Substitutions in a minibinder against amine oxidase

The target is amine oxidase from Enterobacteriaceae.

Target sequence: MEKRPHPLNSLSAAEISEAVTIVKAAPEFQPNTRFTEISLHEPDKAAVWAFALQGTPVDAPRTADVVMLDGKHVIEAVVDLQNKKILSWTPIKGAHGMVLLDDFVSVQNIINASSEFAEVLKKHGITDPGKVVTTPLTVGFFDGKDGLQQDARLLKVVSYLDTGDGNYWAHPIENLVAVVDLEAKKIIKIEEGPVIPGPNGAPSV

Starting binder sequence: SRVFVAAQSEGRIVTVNVFDRRSGDLVASREVYADSPVFVVEVAYFVEDGIAHALVRFRPLGSDDDEYVAVDVRIDN

Every structure and every effect on binding described here comes from computation, not from an experiment.

The starting binder is the first baseline. Its F4, on strand 1, rests against target I16, F35, T36 and I38. How does predicted affinity change with the substitution F4I?

Prediction: It falls sharply, and the mutant cannot be placed on the target with confidence. Isoleucine is still hydrophobic, but probably cannot fill the space between the target's helix and strand as the flat ring does.

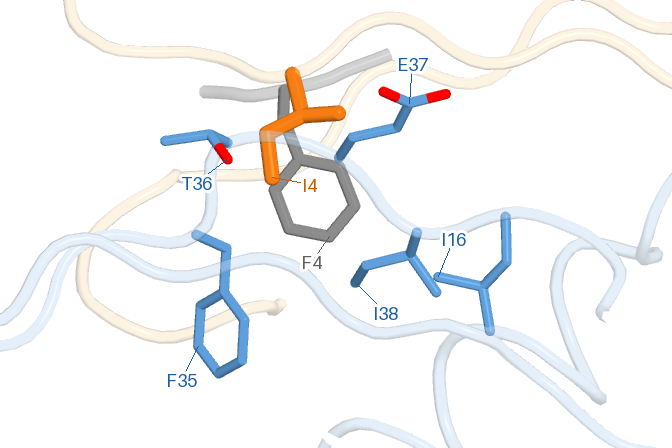
F4I is shown with the old side chain in gray, the new one in orange, and target I16, F35, T36, E37 and I38 in blue. These views use one predicted model apiece and draw its polar contacts as dashes; the discussion ignores those that don't recur across predictions.

Binder L55, on strand 5, touches target W169. Does L55V reduce predicted affinity?

Prediction: No, it seems steady. The binder shifts, and valine still reaches target W169, although binder F39 leaves target H6. A smaller hydrophobic side chain appears sufficient, but without a gain the baseline keeps leucine.

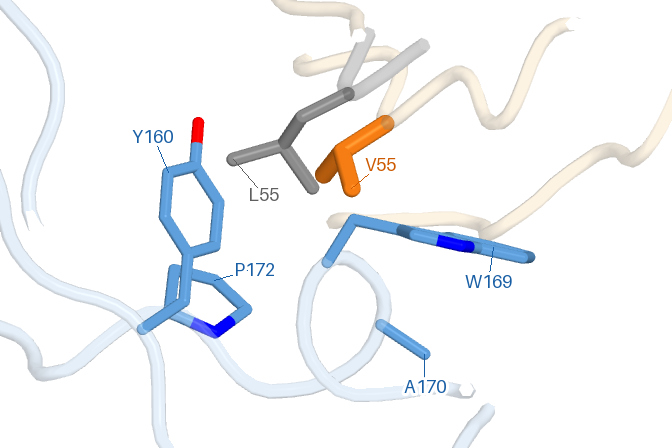
L55V is shown with target Y160, W169, A170 and P172.

Binder A70, on strand 6, also touches target W169. Is A70L expected to outperform the baseline in binding?

Prediction: No, the two are on par, and A70 stays. Leucine finds no stable contact, and the shifted binder loses the contacts of its F39 with target H6 and its H53 with target W169. The extra bulk seems to be accommodated by movement, with no added packing.

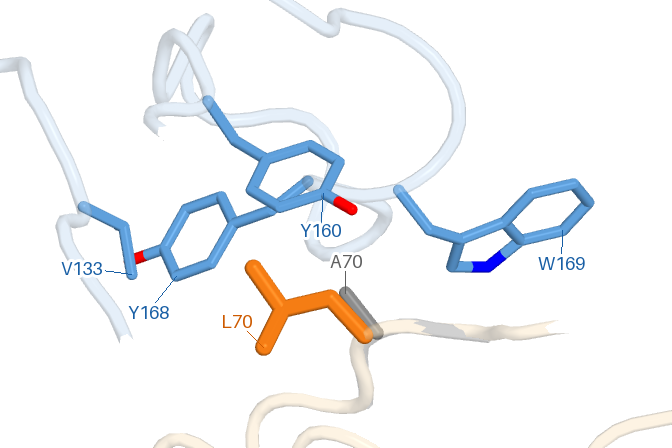
A70L is shown near target V133, Y160, Y168 and W169, with the old binder laid onto the new pose.

F4V puts valine in place of the binder ring that meets target I16, F35, T36 and I38. Relative to the baseline, is this mutant predicted to bind more tightly or more loosely?

Prediction: Much more loosely, with no reliable bound arrangement. Valine is smaller than isoleucine and likewise branches near the backbone, so it probably leaves the same space unfilled.

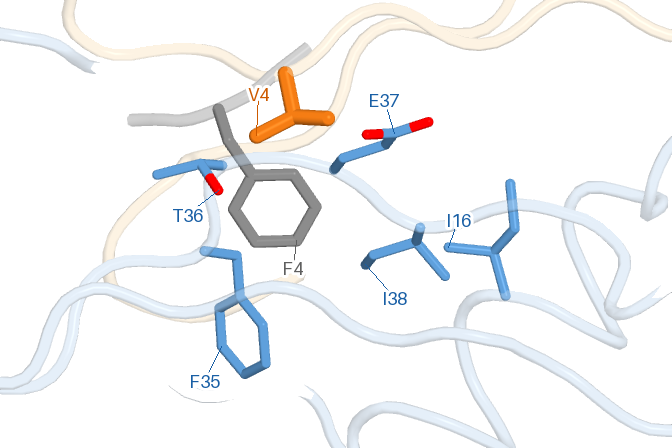
F4V is shown with target I16, F35, T36, E37 and I38.

F4Y keeps a ring at that same binder position and adds a hydroxyl to its tip. What happens to predicted affinity?

Prediction: It drops steeply, and the binder's placement is again uncertain. The hydroxyl may lack room or a hydrogen-bond partner. Together, the three substitutions suggest that this site selects for both the shape of phenylalanine and its nonpolar edge.

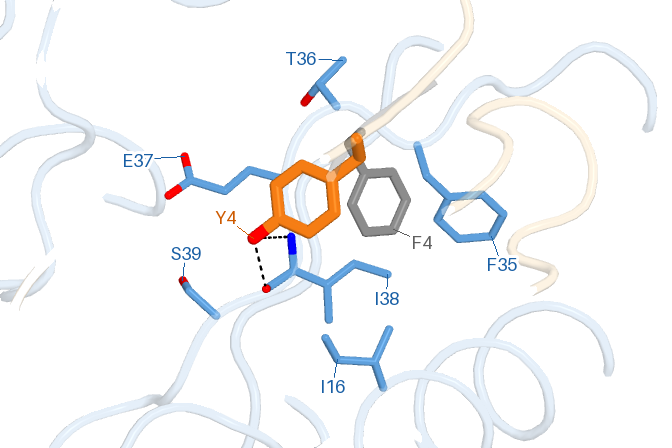
F4Y is shown with target I16, F35, T36, E37, I38 and S39.

Binder N17, on strand 2, only grazes target A13. Does N17R lower predicted affinity?

Prediction: Yes, it seems to decrease greatly, and no dependable complex emerges. A long, charged arginine may be hard to fit beside the start of the target's helix. A light contact need not mean there is room to spare.

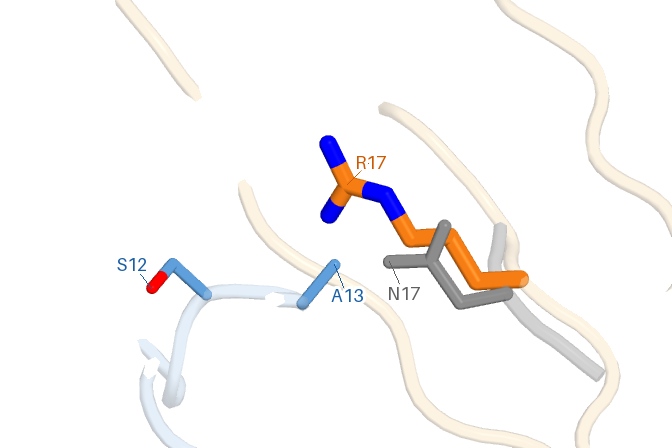
N17R is shown with target S12 and A13.

Binder H53, on strand 5, lies against target W169. Would H53Y be expected to bind better than the baseline?

Prediction: No, it underperforms, and its position on the target is uncertain. The larger ring may fit poorly beside the tryptophan, though there are no trustworthy new contacts to confirm this.

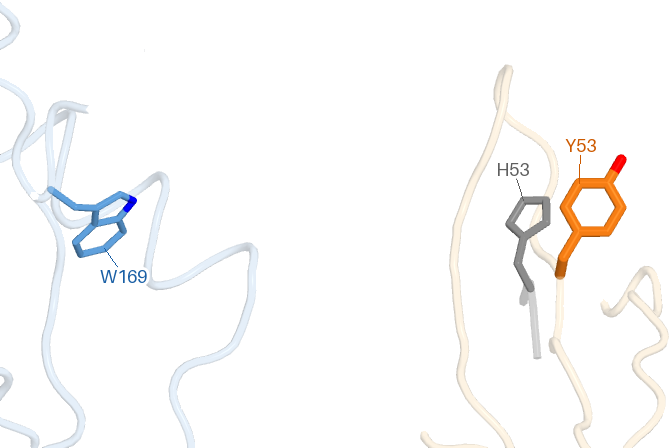
H53Y is shown with target W169.

Binder F39, on strand 4, contacts H6 and N9 in a target loop. Is F39R a tighter or a looser predicted binder than the baseline?

Prediction: Tighter, and F39R joins the baseline. Arginine lies against target H6 and L8 in a shifted pose. Binder S9 loses its backbone hydrogen bond to target N9, and binder H53 leaves target W169, so the contacts alone do not explain the gain. A flexible chain with a charged tip may suit this partly polar loop better than a rigid hydrophobic ring.

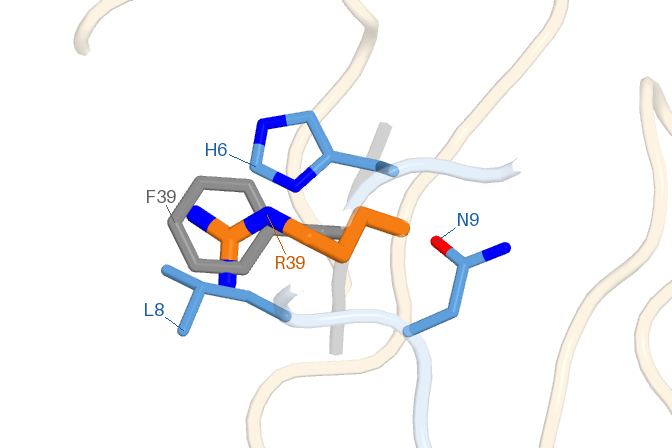
F39R is shown with target H6, L8 and N9.

Binder F19, on strand 2, covers A13 and I16 of the target helix. How does predicted affinity respond to F19T?

Prediction: It falls a long way, leaving no convincing bound pose. Small, polar threonine probably cannot cover this hydrophobic face. Binder F19 and F4 both touch target I16, so the two rings may act as a single patch.

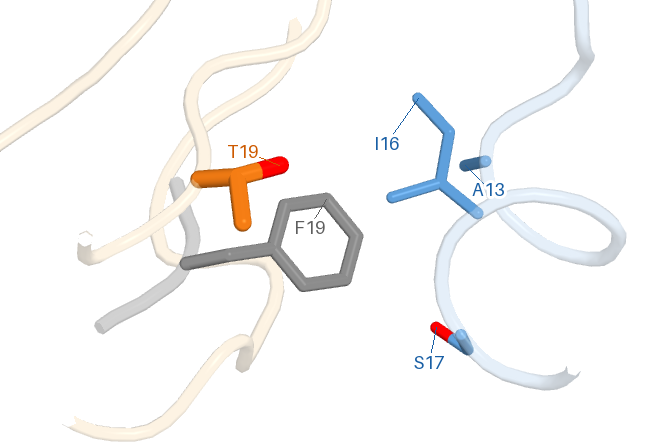
F19T is shown with target A13, I16 and S17.

Binder Q8, on strand 1, runs along target loop residues S10, L11 and S12. Does Q8D reduce predicted affinity?

Prediction: No, it seems to increase greatly, and the baseline now carries both F39R and Q8D. Aspartate touches target S10 and S12 but not L11. The binder resettles, bringing its V40 against target S10, its A44 against target L137 and its Y45 against target T138. A short carboxylate plausibly suits the two serines and lets binder strand 4 sit closer.

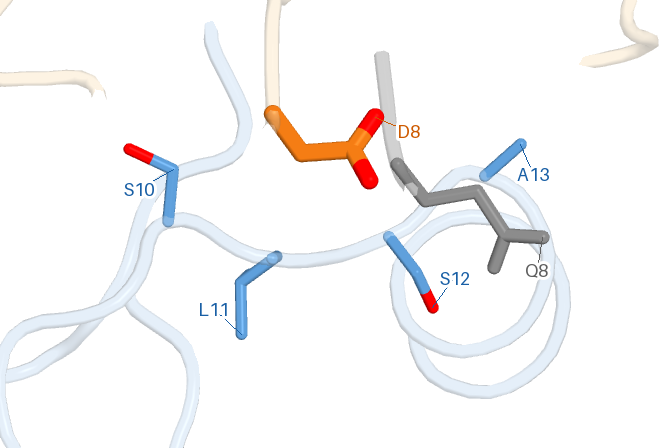
Q8D is shown with target S10, L11, S12 and A13.

Binder D8 now sits against target S10 and S12. Is it fair to expect D8P to bind better than this baseline?

Prediction: No, it falls far short, and the complex cannot be modelled confidently. Proline removes the carboxylate, lacks a backbone NH and restricts the backbone's angles, so it may also distort strand 1.

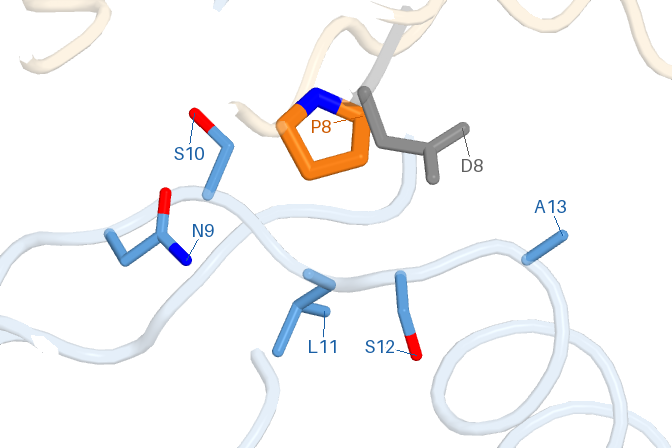
D8P is shown with target N9, S10, L11, S12 and A13.

Binder D72, on strand 6, makes only glancing contact with target W169. Is predicted binding tighter or looser with D72V?

Prediction: Much looser. Valine has no lasting target contact, and the pose moves. Binder R21 trades its packing against target F35 for a further hydrogen bond to that residue's backbone, while binder R39 and V40 lose their packing with target H6 and S10, respectively. The cost may come from these distant changes, though why valine causes them is unclear.

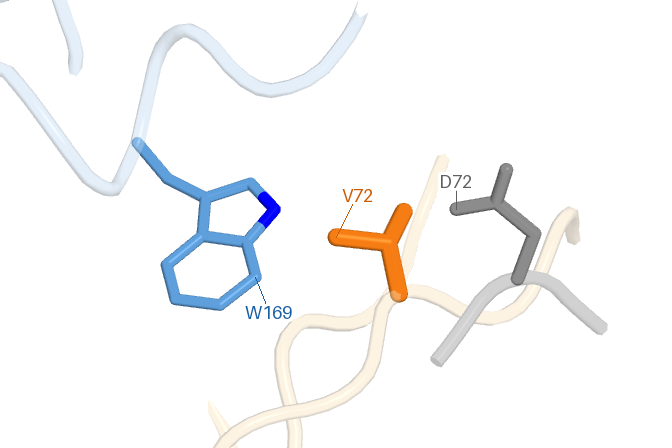
D72V is shown with target W169.

D8G removes the binder side chain that meets target S10 and S12. What change in predicted affinity follows?

Prediction: It falls sharply. Glycine only brushes target S10, and binder V40 stops packing against that serine too. This suggests that aspartate contributes something of its own, beyond being smaller than glutamine.

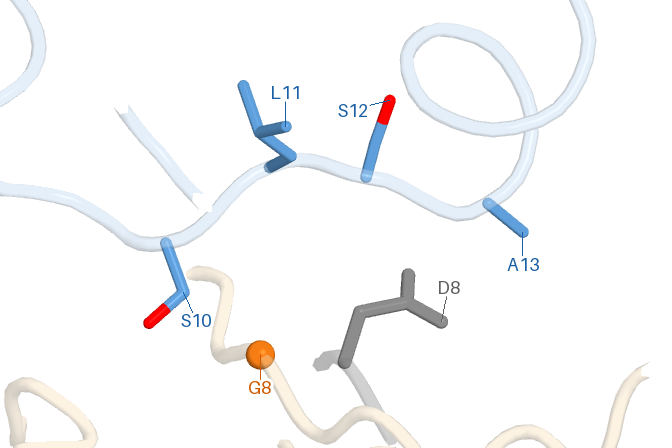
D8G is shown with target S10, L11, S12 and A13.

Binder G11 lies in a loop and has no consistent target contact. Does G11W weaken predicted binding?

Prediction: Yes, affinity seems to decrease, even though tryptophan reaches target K3 and binder F46 gains a contact with target Y168. The added contacts do not account for the loss. One possibility is that the loop needs a backbone shape that glycine adopts more easily.

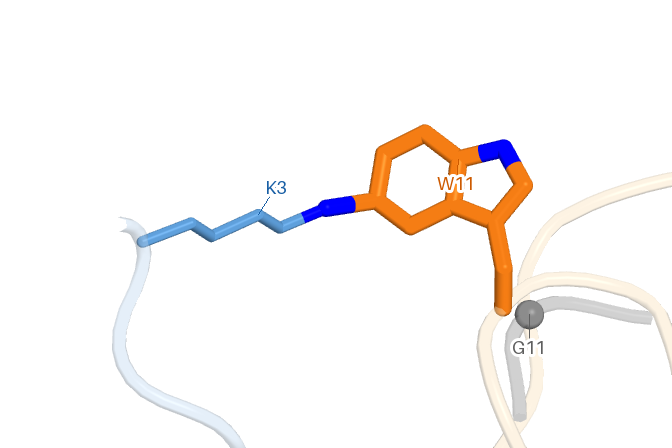
G11W is shown with target K3.

Binder Y68, on strand 6, lightly touches target E174 and N175. Is Y68N predicted to surpass the baseline in binding?

Prediction: No, performance is about equal, and Y68 stays. Asparagine makes no regular contact, and the shifted binder loses the packing of its V40, A44 and Y45 against target S10, L137 and T138, respectively. Neither the tyrosine nor those strand 4 contacts seem essential, which cautions against crediting them with the whole gain from Q8D.

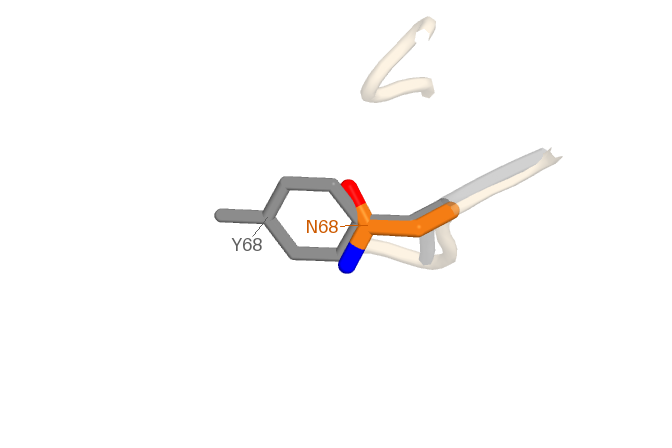
Y68N is shown with the old binder laid onto the new pose and no target residue near enough to draw.

D8M puts a long, nonpolar side chain where the binder's aspartate meets target S10 and S12. Is this mutant modelled as a tighter or a looser binder than the baseline?

Prediction: Far looser. Methionine touches target S10, L11 and S12, just as glutamine does, while binder V40 loses its packing against target S10. Reaching more of this loop appears to matter less than offering it a short, negatively charged group.

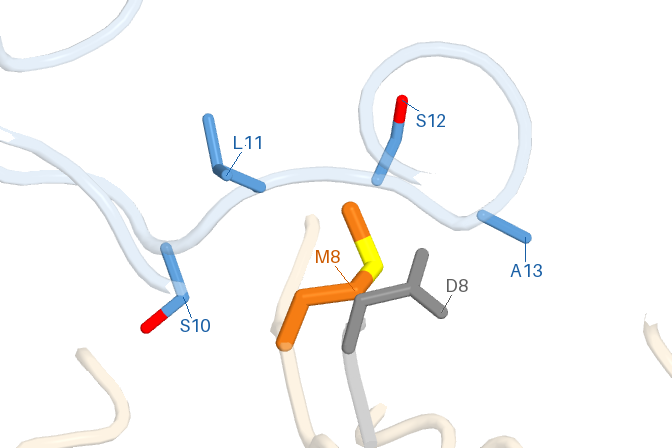
D8M is shown with target S10, L11, S12 and A13.

Binder A44, on strand 4, rests against target L137. How does A44G affect predicted affinity?

Prediction: It holds steady, and A44 stays. Glycine keeps no stable contact, and the pose shifts. Binder Y45, H53 and L55 lose the contacts they make in the current baseline with target T138, W169 and V158, respectively. This side of the interface seems able to rearrange at little cost.

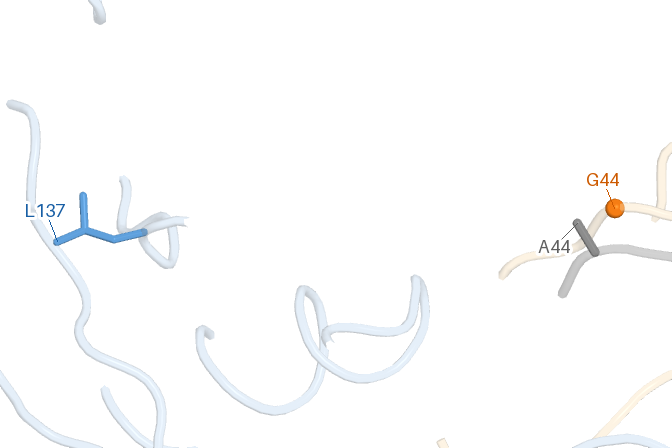
A44G is shown with target L137.

Binder E42, also on strand 4, has no persistent partner on the target. Does E42M reduce predicted affinity?

Prediction: Yes, it seems to decrease. Methionine reaches target L137, but the pose moves and binder A44 loses that same leucine, while binder H53 and L55 leave target W169 and V158. Similar losses are tolerated with A44G, so they do not fully explain the result. Removing the charge or adding hydrophobic bulk may be responsible.

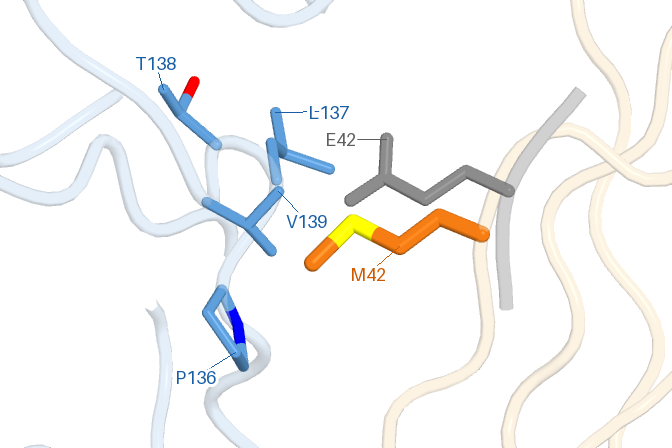
E42M is shown with target P136, L137, T138 and V139.

The best design overall carries Q8D and F39R. Its interface is modelled with confidence, and its predicted binding is far better than that of the starting binder.

Final binder sequence: SRVFVAADSEGRIVTVNVFDRRSGDLVASREVYADSPVRVVEVAYFVEDGIAHALVRFRPLGSDDDEYVAVDVRIDN

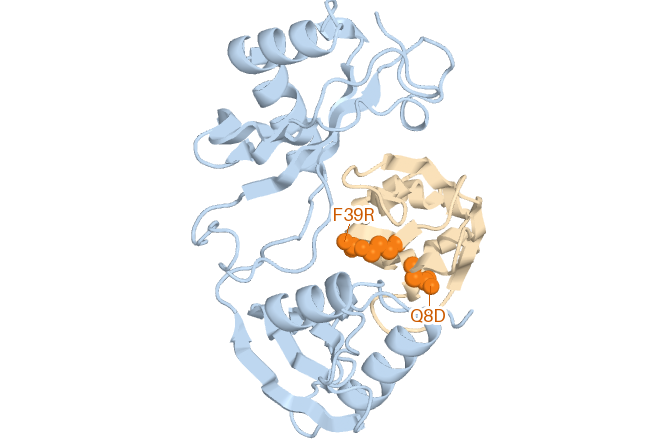
The whole final complex is shown with the target in pale blue, the binder in pale orange, and the side chains from Q8D and F39R as orange spheres.

The predictions favor a binder with phenylalanine at positions 4 and 19, covering the hydrophobic surface around target A13, I16, F35 and I38. Along the neighbouring target loop they favor charged side chains: a short aspartate at binder position 8, against target S10 and S12, and arginine at position 39, against target H6 and L8. In the final model, backbone hydrogen bonds also link binder R21, S23 and V40 to target F35, K24 and S10, respectively, although no substitution tests those positions.

Binder positions 44, 55, 68 and 70 each tolerate the one substitution tried, without benefit. The predictions favor keeping binder G11, N17, E42, H53 and D72, even though most of them touch the target little or not at all. They argue against smaller side chains or tyrosine at position 4, threonine at 19, and glutamine, methionine, glycine or proline at 8. They also give no support to adding hydrophobic bulk at the margins of the interface, where a new contact can come with weaker predicted binding.